# A nanobody at the strand surface of a PPOX class F420-dependent enzyme

The surface covered by this nanobody consisted mostly of β-strands, where valine, isoleucine and tryptophan side chains lay among glutamates and arginines. It belonged to a PPOX class F420-dependent enzyme from Actinomycetota.

Target sequence: MTLNPEVRRAFDSTALAHLATVLPDGSPHSIPLWVGTRGDHIVFLTGPQSRKARNLRRDPRVALSVAPADNPYQPVIVRGRVVEWIEGDAAWEIIDEISTKYIGQPYSREQDRVVLVVEAEHQTVGLT

Starting nanobody: QVQLQESGGGLVQAGGSLRLSCTTSGFTFKRYTMSWFRQAPGEEREFVGAIGRTGLSTDYADSVKGRFTISRDNAKNTFYLQMNSLKTEDTAVYYCAAKRTVLSLRASESKYDYWGQGTQVTVSS

Folding the sequences together gives this model.
Amino acid sequence: MTLNPEVRRAFDSTALAHLATVLPDGSPHSIPLWVGTRGDHIVFLTGPQSRKARNLRRDPRVALSVAPADNPYQPVIVRGRVVEWIEGDAAWEIIDEISTKYIGQPYSREQDRVVLVVEAEHQTVGLT
Amino acid sequence: QVQLQESGGGLVQAGGSLRLSCTTSGFTFKRYTMSWFRQAPGEEREFVGAIGRTGLSTDYADSVKGRFTISRDNAKNTFYLQMNSLKTEDTAVYYCAAKRTVLSLRASESKYDYWGQGTQVTVSS
Repeated sequence: MTLNPEVRRAFDSTALAHLATVLPDGSPHSIPLWVGTRGDHIVFLTGPQSRKARNLRRDPRVALSVAPADNPYQPVIVRGRVVEWIEGDAAWEIIDEISTKYIGQPYSREQDRVVLVVEAEHQTVGLT
Repeated sequence: QVQLQESGGGLVQAGGSLRLSCTTSGFTFKRYTMSWFRQAPGEEREFVGAIGRTGLSTDYADSVKGRFTISRDNAKNTFYLQMNSLKTEDTAVYYCAAKRTVLSLRASESKYDYWGQGTQVTVSS
């Protein structure tokens, strides 16, 4: 699904995204995180044994929201699923780009990280 | 009917290049991880490289890193292997294969749902 321009702008900004995943008992889990885009996909990094990673191995469904700092009353909301897990050098290229966007420098290699790729299935702009 | 058809194999001198194609039909190509395997005479089939369904991730066997490049075109249901700086050790039958998974690029042969018939690559010294 092609990303709406306002959705792309929000996920390319320095605002945090809020990721929802599904716990083993079906209840929701939510956590803020760094995000970016690659083409029409939303990408994020995580530890391979994190709660969100374990949830997404079992159930790939996600919801993501961003409230841009310059327009907090027009948030963007995406529902979709993780369609790809990226490791190694390809992951670290994406990780460093995301890190540079948020903090101006590459990401530390002290701990392992994977990149998860989200395909959007629904996109919403605004509250009204 | 699922089909995977390799093309582009042939005879090439060491140091040369070849480009293999795998044209597919009968399944939802964009939902699959695509891989190249190869088998030299008397040897087990070995992994060459893989590309994820979005094209954002690739993995290569150490023996081909820096010389081989995998790419895909989801609009054409085709993926490719560009082979540069070929060596006599690259002589083998090359197979394309498809698996449906989001968790890893590399897997054992038993995890692949569909296989092509193979194309011969012969590198002469």

Residues are numbered sequentially along each chain, without an antibody numbering scheme. However reasonable they may seem, the structures and binding effects described here were all computed, never measured.

At the start, the binder's CDR2 loop supplied most of the contacts. Its Arg53 lay against target Val83, formed a backbone hydrogen bond to Glu84 and made a salt bridge with Glu119. Binder Thr54 touched target His41 and Glu84, bonding to the latter through both backbone and side chain. Binder Leu56 rested on target Arg38, Ile86 and Val117, and binder Ser57 on Ile86. From CDR3, Val102 met target Val83, and Leu103 met target Trp85.

Each design was compared with the incumbent, the best design up to that point.

## Design 1: p.Arg53Leu and p.Thr54Lys

Together, p.Arg53Leu and p.Thr54Lys were predicted to be harmful, and the starting design remained the incumbent. The variant could not be placed reliably on the target. Leucine cannot form a salt bridge with target Glu119, and lysine lacks the hydroxyl that bonded to Glu84, but neither loss could be singled out as the cause.

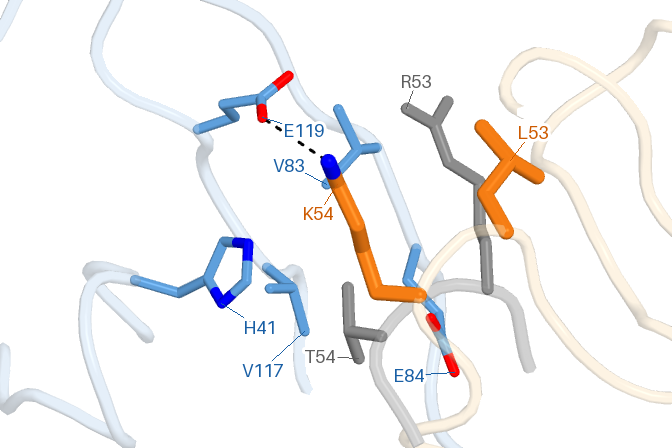
The changes p.Arg53Leu and p.Thr54Lys beside target His41, Val83, Glu84 and Glu119, with old side chains in gray, new ones in orange and target residues in blue. In every panel, a dashed line is a polar contact in that particular model; the text follows the consensus of the predictions, so the two can differ.

## Design 2: p.Arg53Tyr

The change p.Arg53Tyr was predicted to be harmless, but offered no advantage and was not kept. Tyrosine preserved the contact with target Val83 and the backbone bond to Glu84 while giving up the salt bridge. Elsewhere, binder Thr101 reached target Glu84, and binder Arg31 came near the similarly charged target Arg81. The bridge from position 53 therefore seemed dispensable.

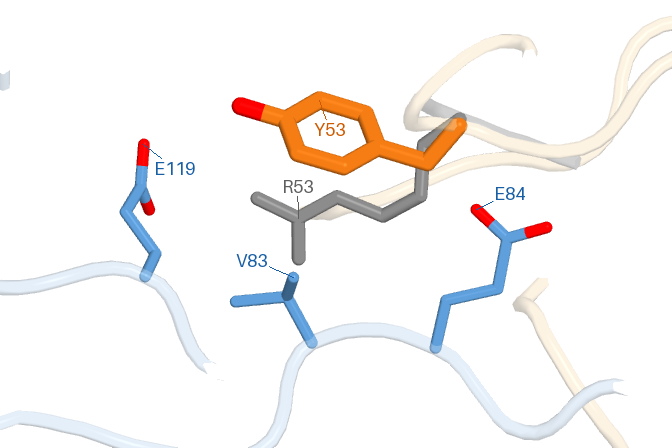
The change p.Arg53Tyr with target Val83, Glu84 and Glu119.

## Design 3: p.Val102Ile

A helpful effect was predicted for p.Val102Ile, and this design became the incumbent. Valine had touched only target Val83, whereas isoleucine also reached Trp85. Its extra carbon probably buried more nonpolar surface while retaining the stiffness of a β-branched side chain.

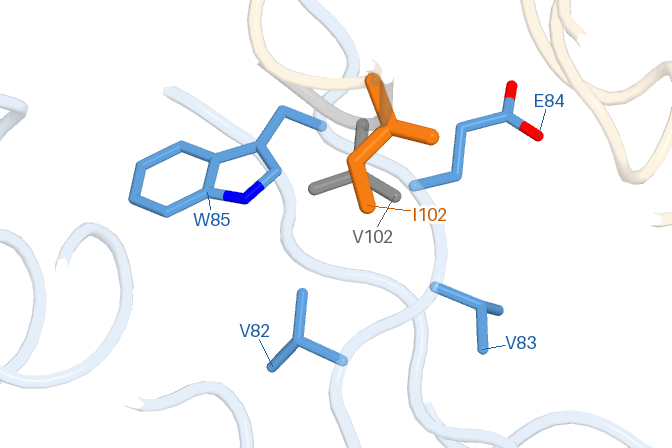
The change p.Val102Ile alongside target Val82, Val83, Glu84 and Trp85.

## Design 4: p.Arg53Trp and p.Thr54Tyr

The pairing of p.Arg53Trp with p.Thr54Tyr was predicted to be severely harmful and was discarded. In the incumbent, Arg53 touched target Val83, though it no longer showed the salt bridge, and both replaced residues bonded to target Glu84 through their backbones. No dependable binding arrangement emerged for the variant. Two adjacent aromatic side chains may have prevented the close approach that those bonds require.

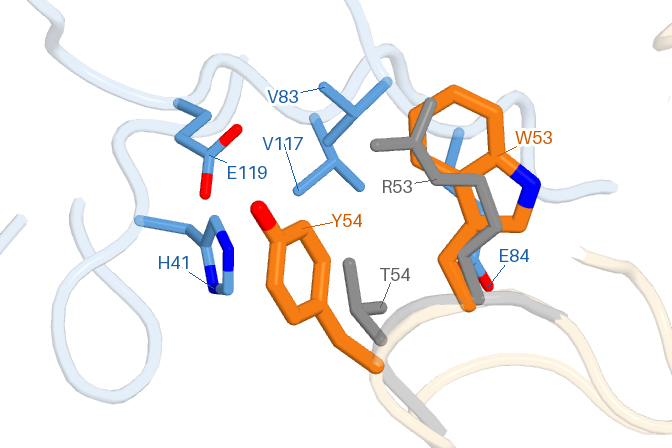
The variant with p.Arg53Trp and p.Thr54Tyr, laid onto the earlier design's pose near target His41, Val83, Glu84 and Glu119.

## Design 5: p.Arg53His

On its own, p.Arg53His was predicted to be harmful, so the incumbent stood. Arginine's contacts with target Val83 and Glu84 gave way to an uncertain placement of the binder. Since tyrosine had been tolerated here, neither a ring nor the loss of charge was a sufficient reason, and the contacts left the result unexplained.

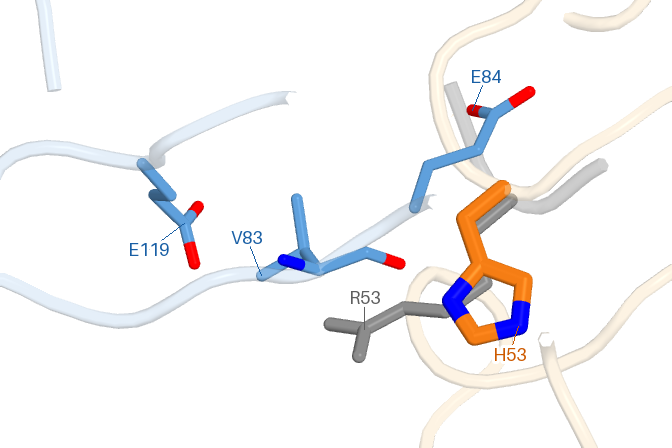
The change p.Arg53His near target Val83, Glu84 and Glu119.

## Design 6: p.Leu56Tyr

The prediction for p.Leu56Tyr was neutral, and leucine was retained. Tyrosine kept the packing against target Arg38, Ile86 and Val117, added contact with His41, and formed hydrogen bonds to His41 and the backbone of Arg38. Meanwhile, binder Ser57 lost a hydrogen bond to target Glu84 that it made in the incumbent. That loss, with the cost of stripping water from a hydroxyl, may have cancelled the gains.

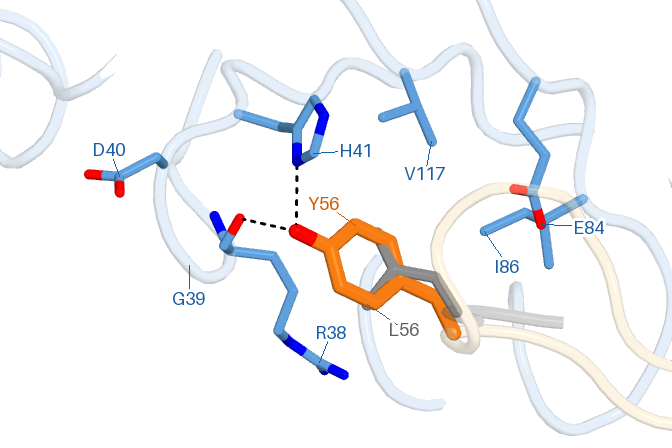
The change p.Leu56Tyr among target Arg38, His41, Glu84, Ile86 and Val117.

## Design 7: p.Ile102Met

With p.Ile102Met, the predicted effect was harmful, and isoleucine stayed. It had spanned target Val83 and Trp85, whereas the methionine variant found no well-defined position on the target. Both residues are hydrophobic, which suggested that shape mattered: a flexible, unbranched chain gives up more freedom when it settles against a surface.

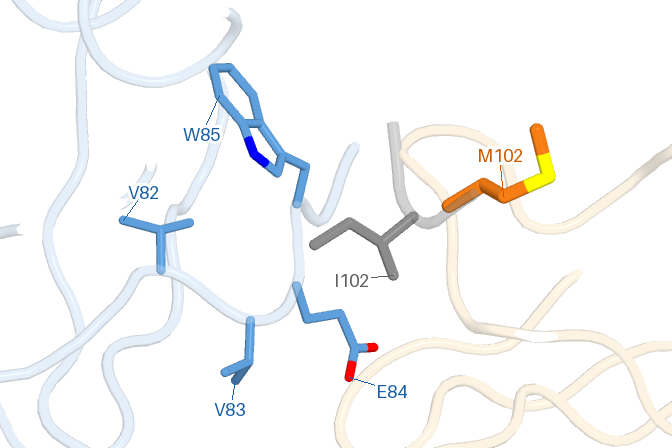
The change p.Ile102Met beside target Val82, Val83, Glu84 and Trp85.

## Design 8: p.Gly52Asn

The change p.Gly52Asn was predicted to be very harmful and was rejected. Glycine had only grazed target Glu84, yet its replacement left no trustworthy model of the complex. The position may have lacked room for a side chain, or CDR2 may have needed glycine's backbone freedom to hold its shape.

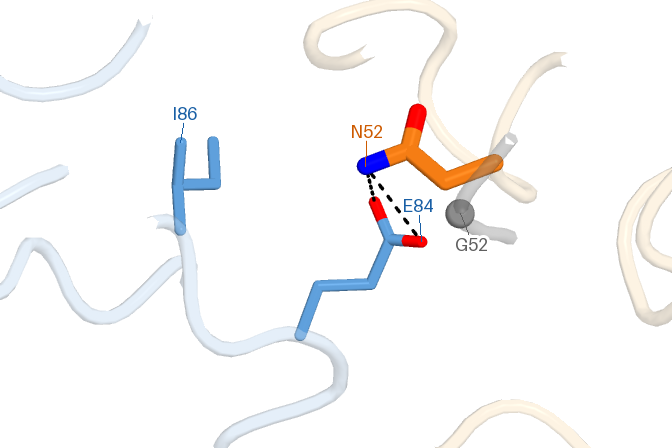
The change p.Gly52Asn with target Glu84 and Ile86.

## Design 9: p.Leu56Ile and p.Ile102Val

Combining p.Leu56Ile and p.Ile102Val was predicted to be harmful, leaving the incumbent in place. The variant's contacts could not be assigned with confidence. Returning to valine undid the change that had reached target Trp85, a plausible source of the decline. Moving the branch point at binder position 56 might also have disturbed packing on target Arg38, Ile86 and Val117, but that effect was not isolated.

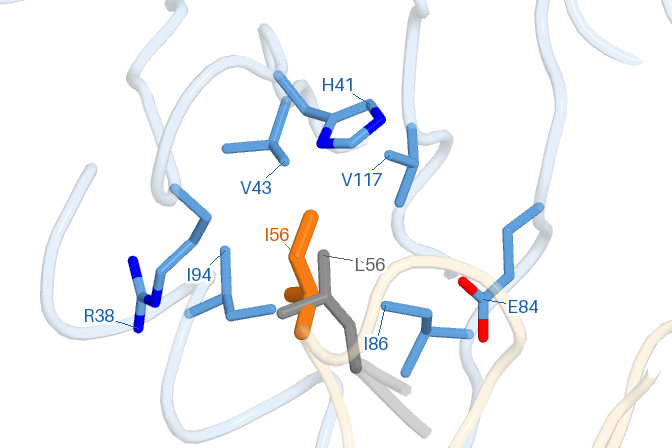
The change p.Leu56Ile among target Arg38, His41, Val43, Ile86 and Val117.

## Design 10: p.Thr54Ile and p.Ser57Gln

A strongly harmful effect was predicted for p.Thr54Ile with p.Ser57Gln, and neither was adopted. The incumbent's Thr54 and Ser57 each held target Glu84 through both backbone and side chain, while the variant had no reliable docking geometry. Exchanging two short hydroxyl-bearing residues for larger ones probably disrupted this network, although their separate shares were unknown.

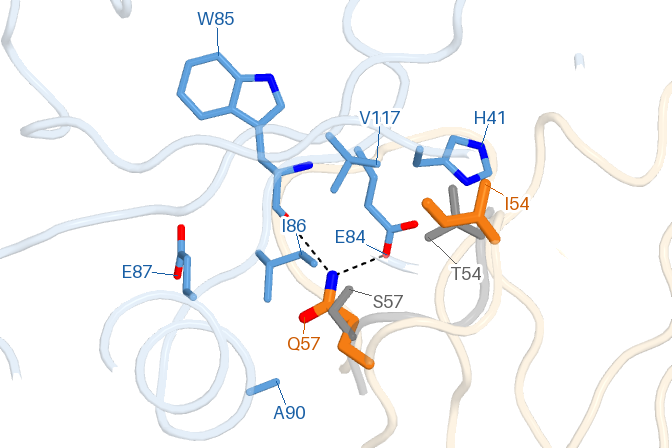
The changes p.Thr54Ile and p.Ser57Gln near target His41, Glu84, Trp85 and Ile86.

## Design 11: p.Leu103Trp

The change p.Leu103Trp was predicted to be very helpful, and it joined Ile102 in a new incumbent. Leucine had met only target Trp85. Tryptophan kept that contact and extended to Leu56 and Arg57 in a helix of the target. Its broad indole ring apparently covered a patch between strand and helix that leucine was too small to span. In addition, binder Lys30 gained a salt bridge with target Glu119, and binder Ile102 came against target Glu84.

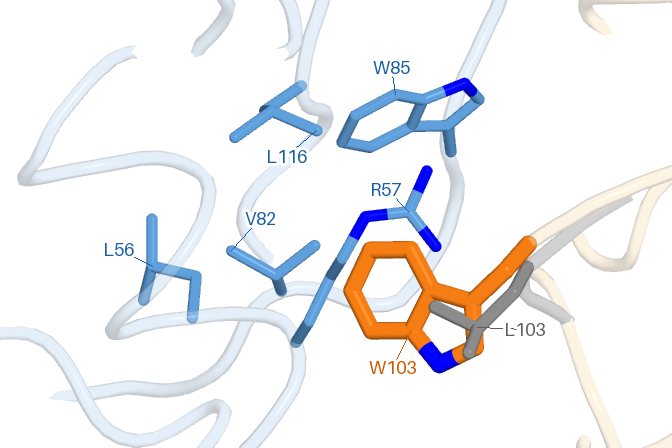
The change p.Leu103Trp with target Leu56, Arg57, Val82, Trp85 and Leu116.

## Design 12: p.Arg53Ser and p.Thr54Ala

Jointly, p.Arg53Ser and p.Thr54Ala were predicted to be helpful, and both were carried forward. Serine replaced arginine's contacts with a hydrogen bond to the backbone of target Val83. Alanine lost threonine's side-chain bond to target Glu84 but kept the backbone bond and the packing on His41 and Glu84.

In CDR1, binder Lys30 now lay against target Glu119, and binder Arg31 formed a salt bridge with target Glu121 despite approaching the positive Arg81. Binder Ile102 lost its contact with target Glu84. The smaller pair may have let CDR1 settle closer, but neither change could be credited alone.

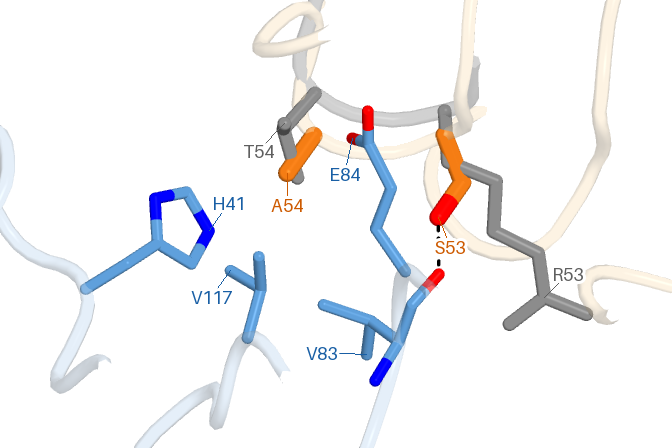
The changes p.Arg53Ser and p.Thr54Ala beside target His41, Val83, Glu84 and Val117.

## Design 13: p.Ser57Arg

For p.Ser57Arg, the predicted effect was severely harmful, and serine remained. It had bonded to target Glu84 through backbone and hydroxyl while resting on Ile86; with arginine, the binder's placement became unreliable. Although a positive charge might seem to suit a glutamate, the long side chain probably could not reproduce serine's short-range geometry.

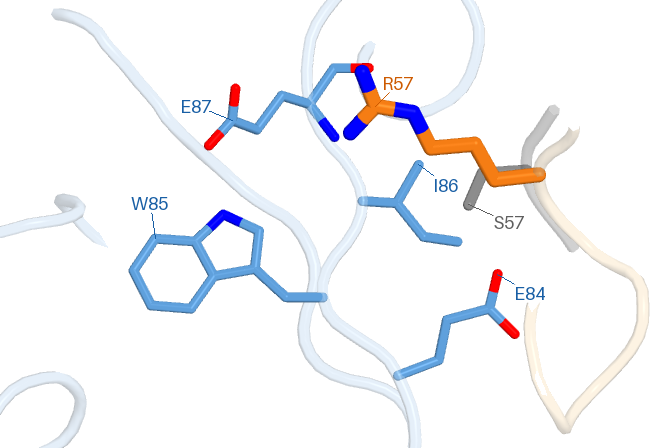
The change p.Ser57Arg alongside target Glu84, Trp85, Ile86 and Glu87.

## Design 14: p.Arg31Asp and p.Ala54Val

The combination of p.Arg31Asp and p.Ala54Val was predicted to be harmful and was dropped. The incumbent's Arg31 lay against target Arg81 and formed salt bridges with Glu119 and Glu121. Aspartate made no lasting contact, and binder Lys30 lost its packing on target Glu119. Valine kept alanine's contacts and added target Val83. The charge reversal near two glutamates was thus the likelier cause, though a cost from valine could not be excluded.

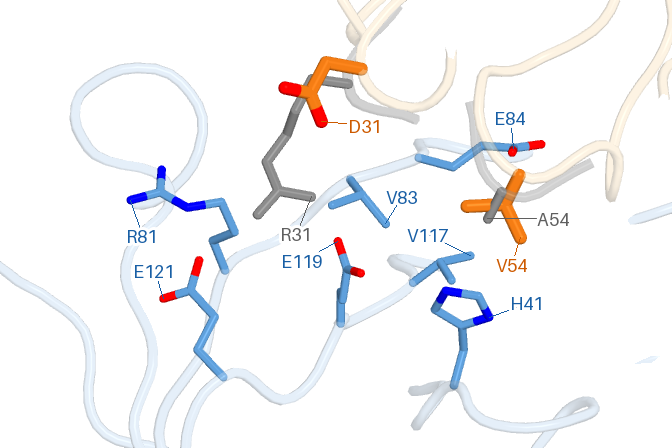
The changes p.Arg31Asp and p.Ala54Val with target His41, Arg81, Val83, Glu84, Glu119 and Glu121.

## Design 15: p.Thr33Val and p.Thr101Asn

The changes p.Thr33Val and p.Thr101Asn were predicted to be helpful as a pair, and this design became the incumbent. Neither position touched the target consistently before or after, so the contacts did not explain the gain. An indirect effect on loop shape was possible.

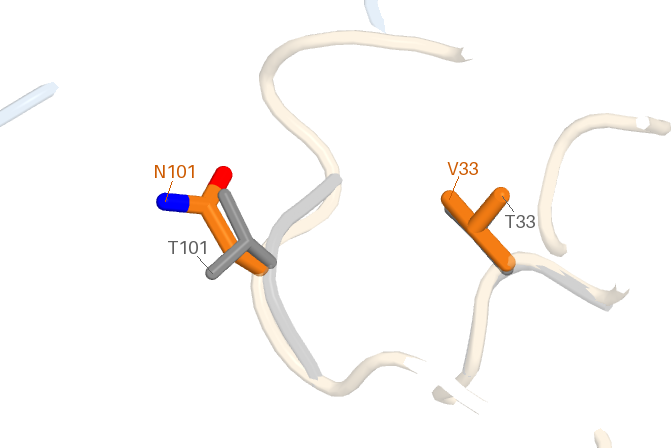
The changes p.Thr33Val and p.Thr101Asn, with no target residue near enough to be drawn.

## The resulting nanobody

Design 15 was the best overall, with predicted binding far better than at the start and a confidently modelled interface. It carried p.Thr33Val, p.Arg53Ser, p.Thr54Ala, p.Thr101Asn, p.Val102Ile and p.Leu103Trp.

Final sequence: QVQLQESGGGLVQAGGSLRLSCTTSGFTFKRYVMSWFRQAPGEEREFVGAIGSAGLSTDYADSVKGRFTISRDNAKNTFYLQMNSLKTEDTAVYYCAAKRNIWSLRASESKYDYWGQGTQVTVSS

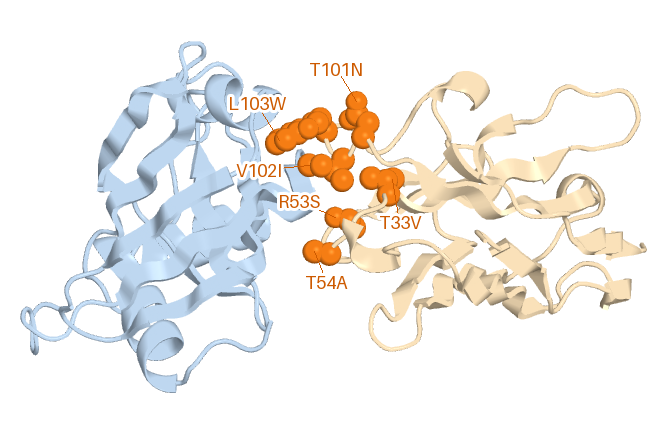
The whole final complex, with the target in pale blue, the binder in pale orange and side chains that differ from the start as orange spheres.

## What this target wanted from a binder

The predictions favored well-shaped hydrophobic residues in CDR3. Binder Trp103 gave the largest gain and ultimately covered target Leu56, Arg57, Val82 and Trp85. At binder position 102, isoleucine was preferred to valine or methionine and finished against target Val82, Val83 and Glu84.

In CDR2, they favored a compact loop, with the backbone of binder residues 54 to 57 hydrogen-bonded to target Glu84. This meant glycine at 52, serine and alanine together at 53 and 54, leucine or tyrosine at 56, and serine at 57. Asparagine at 52, histidine at 53 and arginine at 57 were each disfavored. So were designs with lysine, tyrosine, isoleucine or valine at 54, although each carried a second change.

In CDR1, the favored design set binder Lys30 and Arg31 against the acidic patch of target Glu119 and Glu121, where a negative charge seemed best avoided. Binder Val33 and Asn101 were favored together without steady target contact. Overall, the predictions rewarded added bulk beside target Trp85 and generally preferred small residues around Glu84.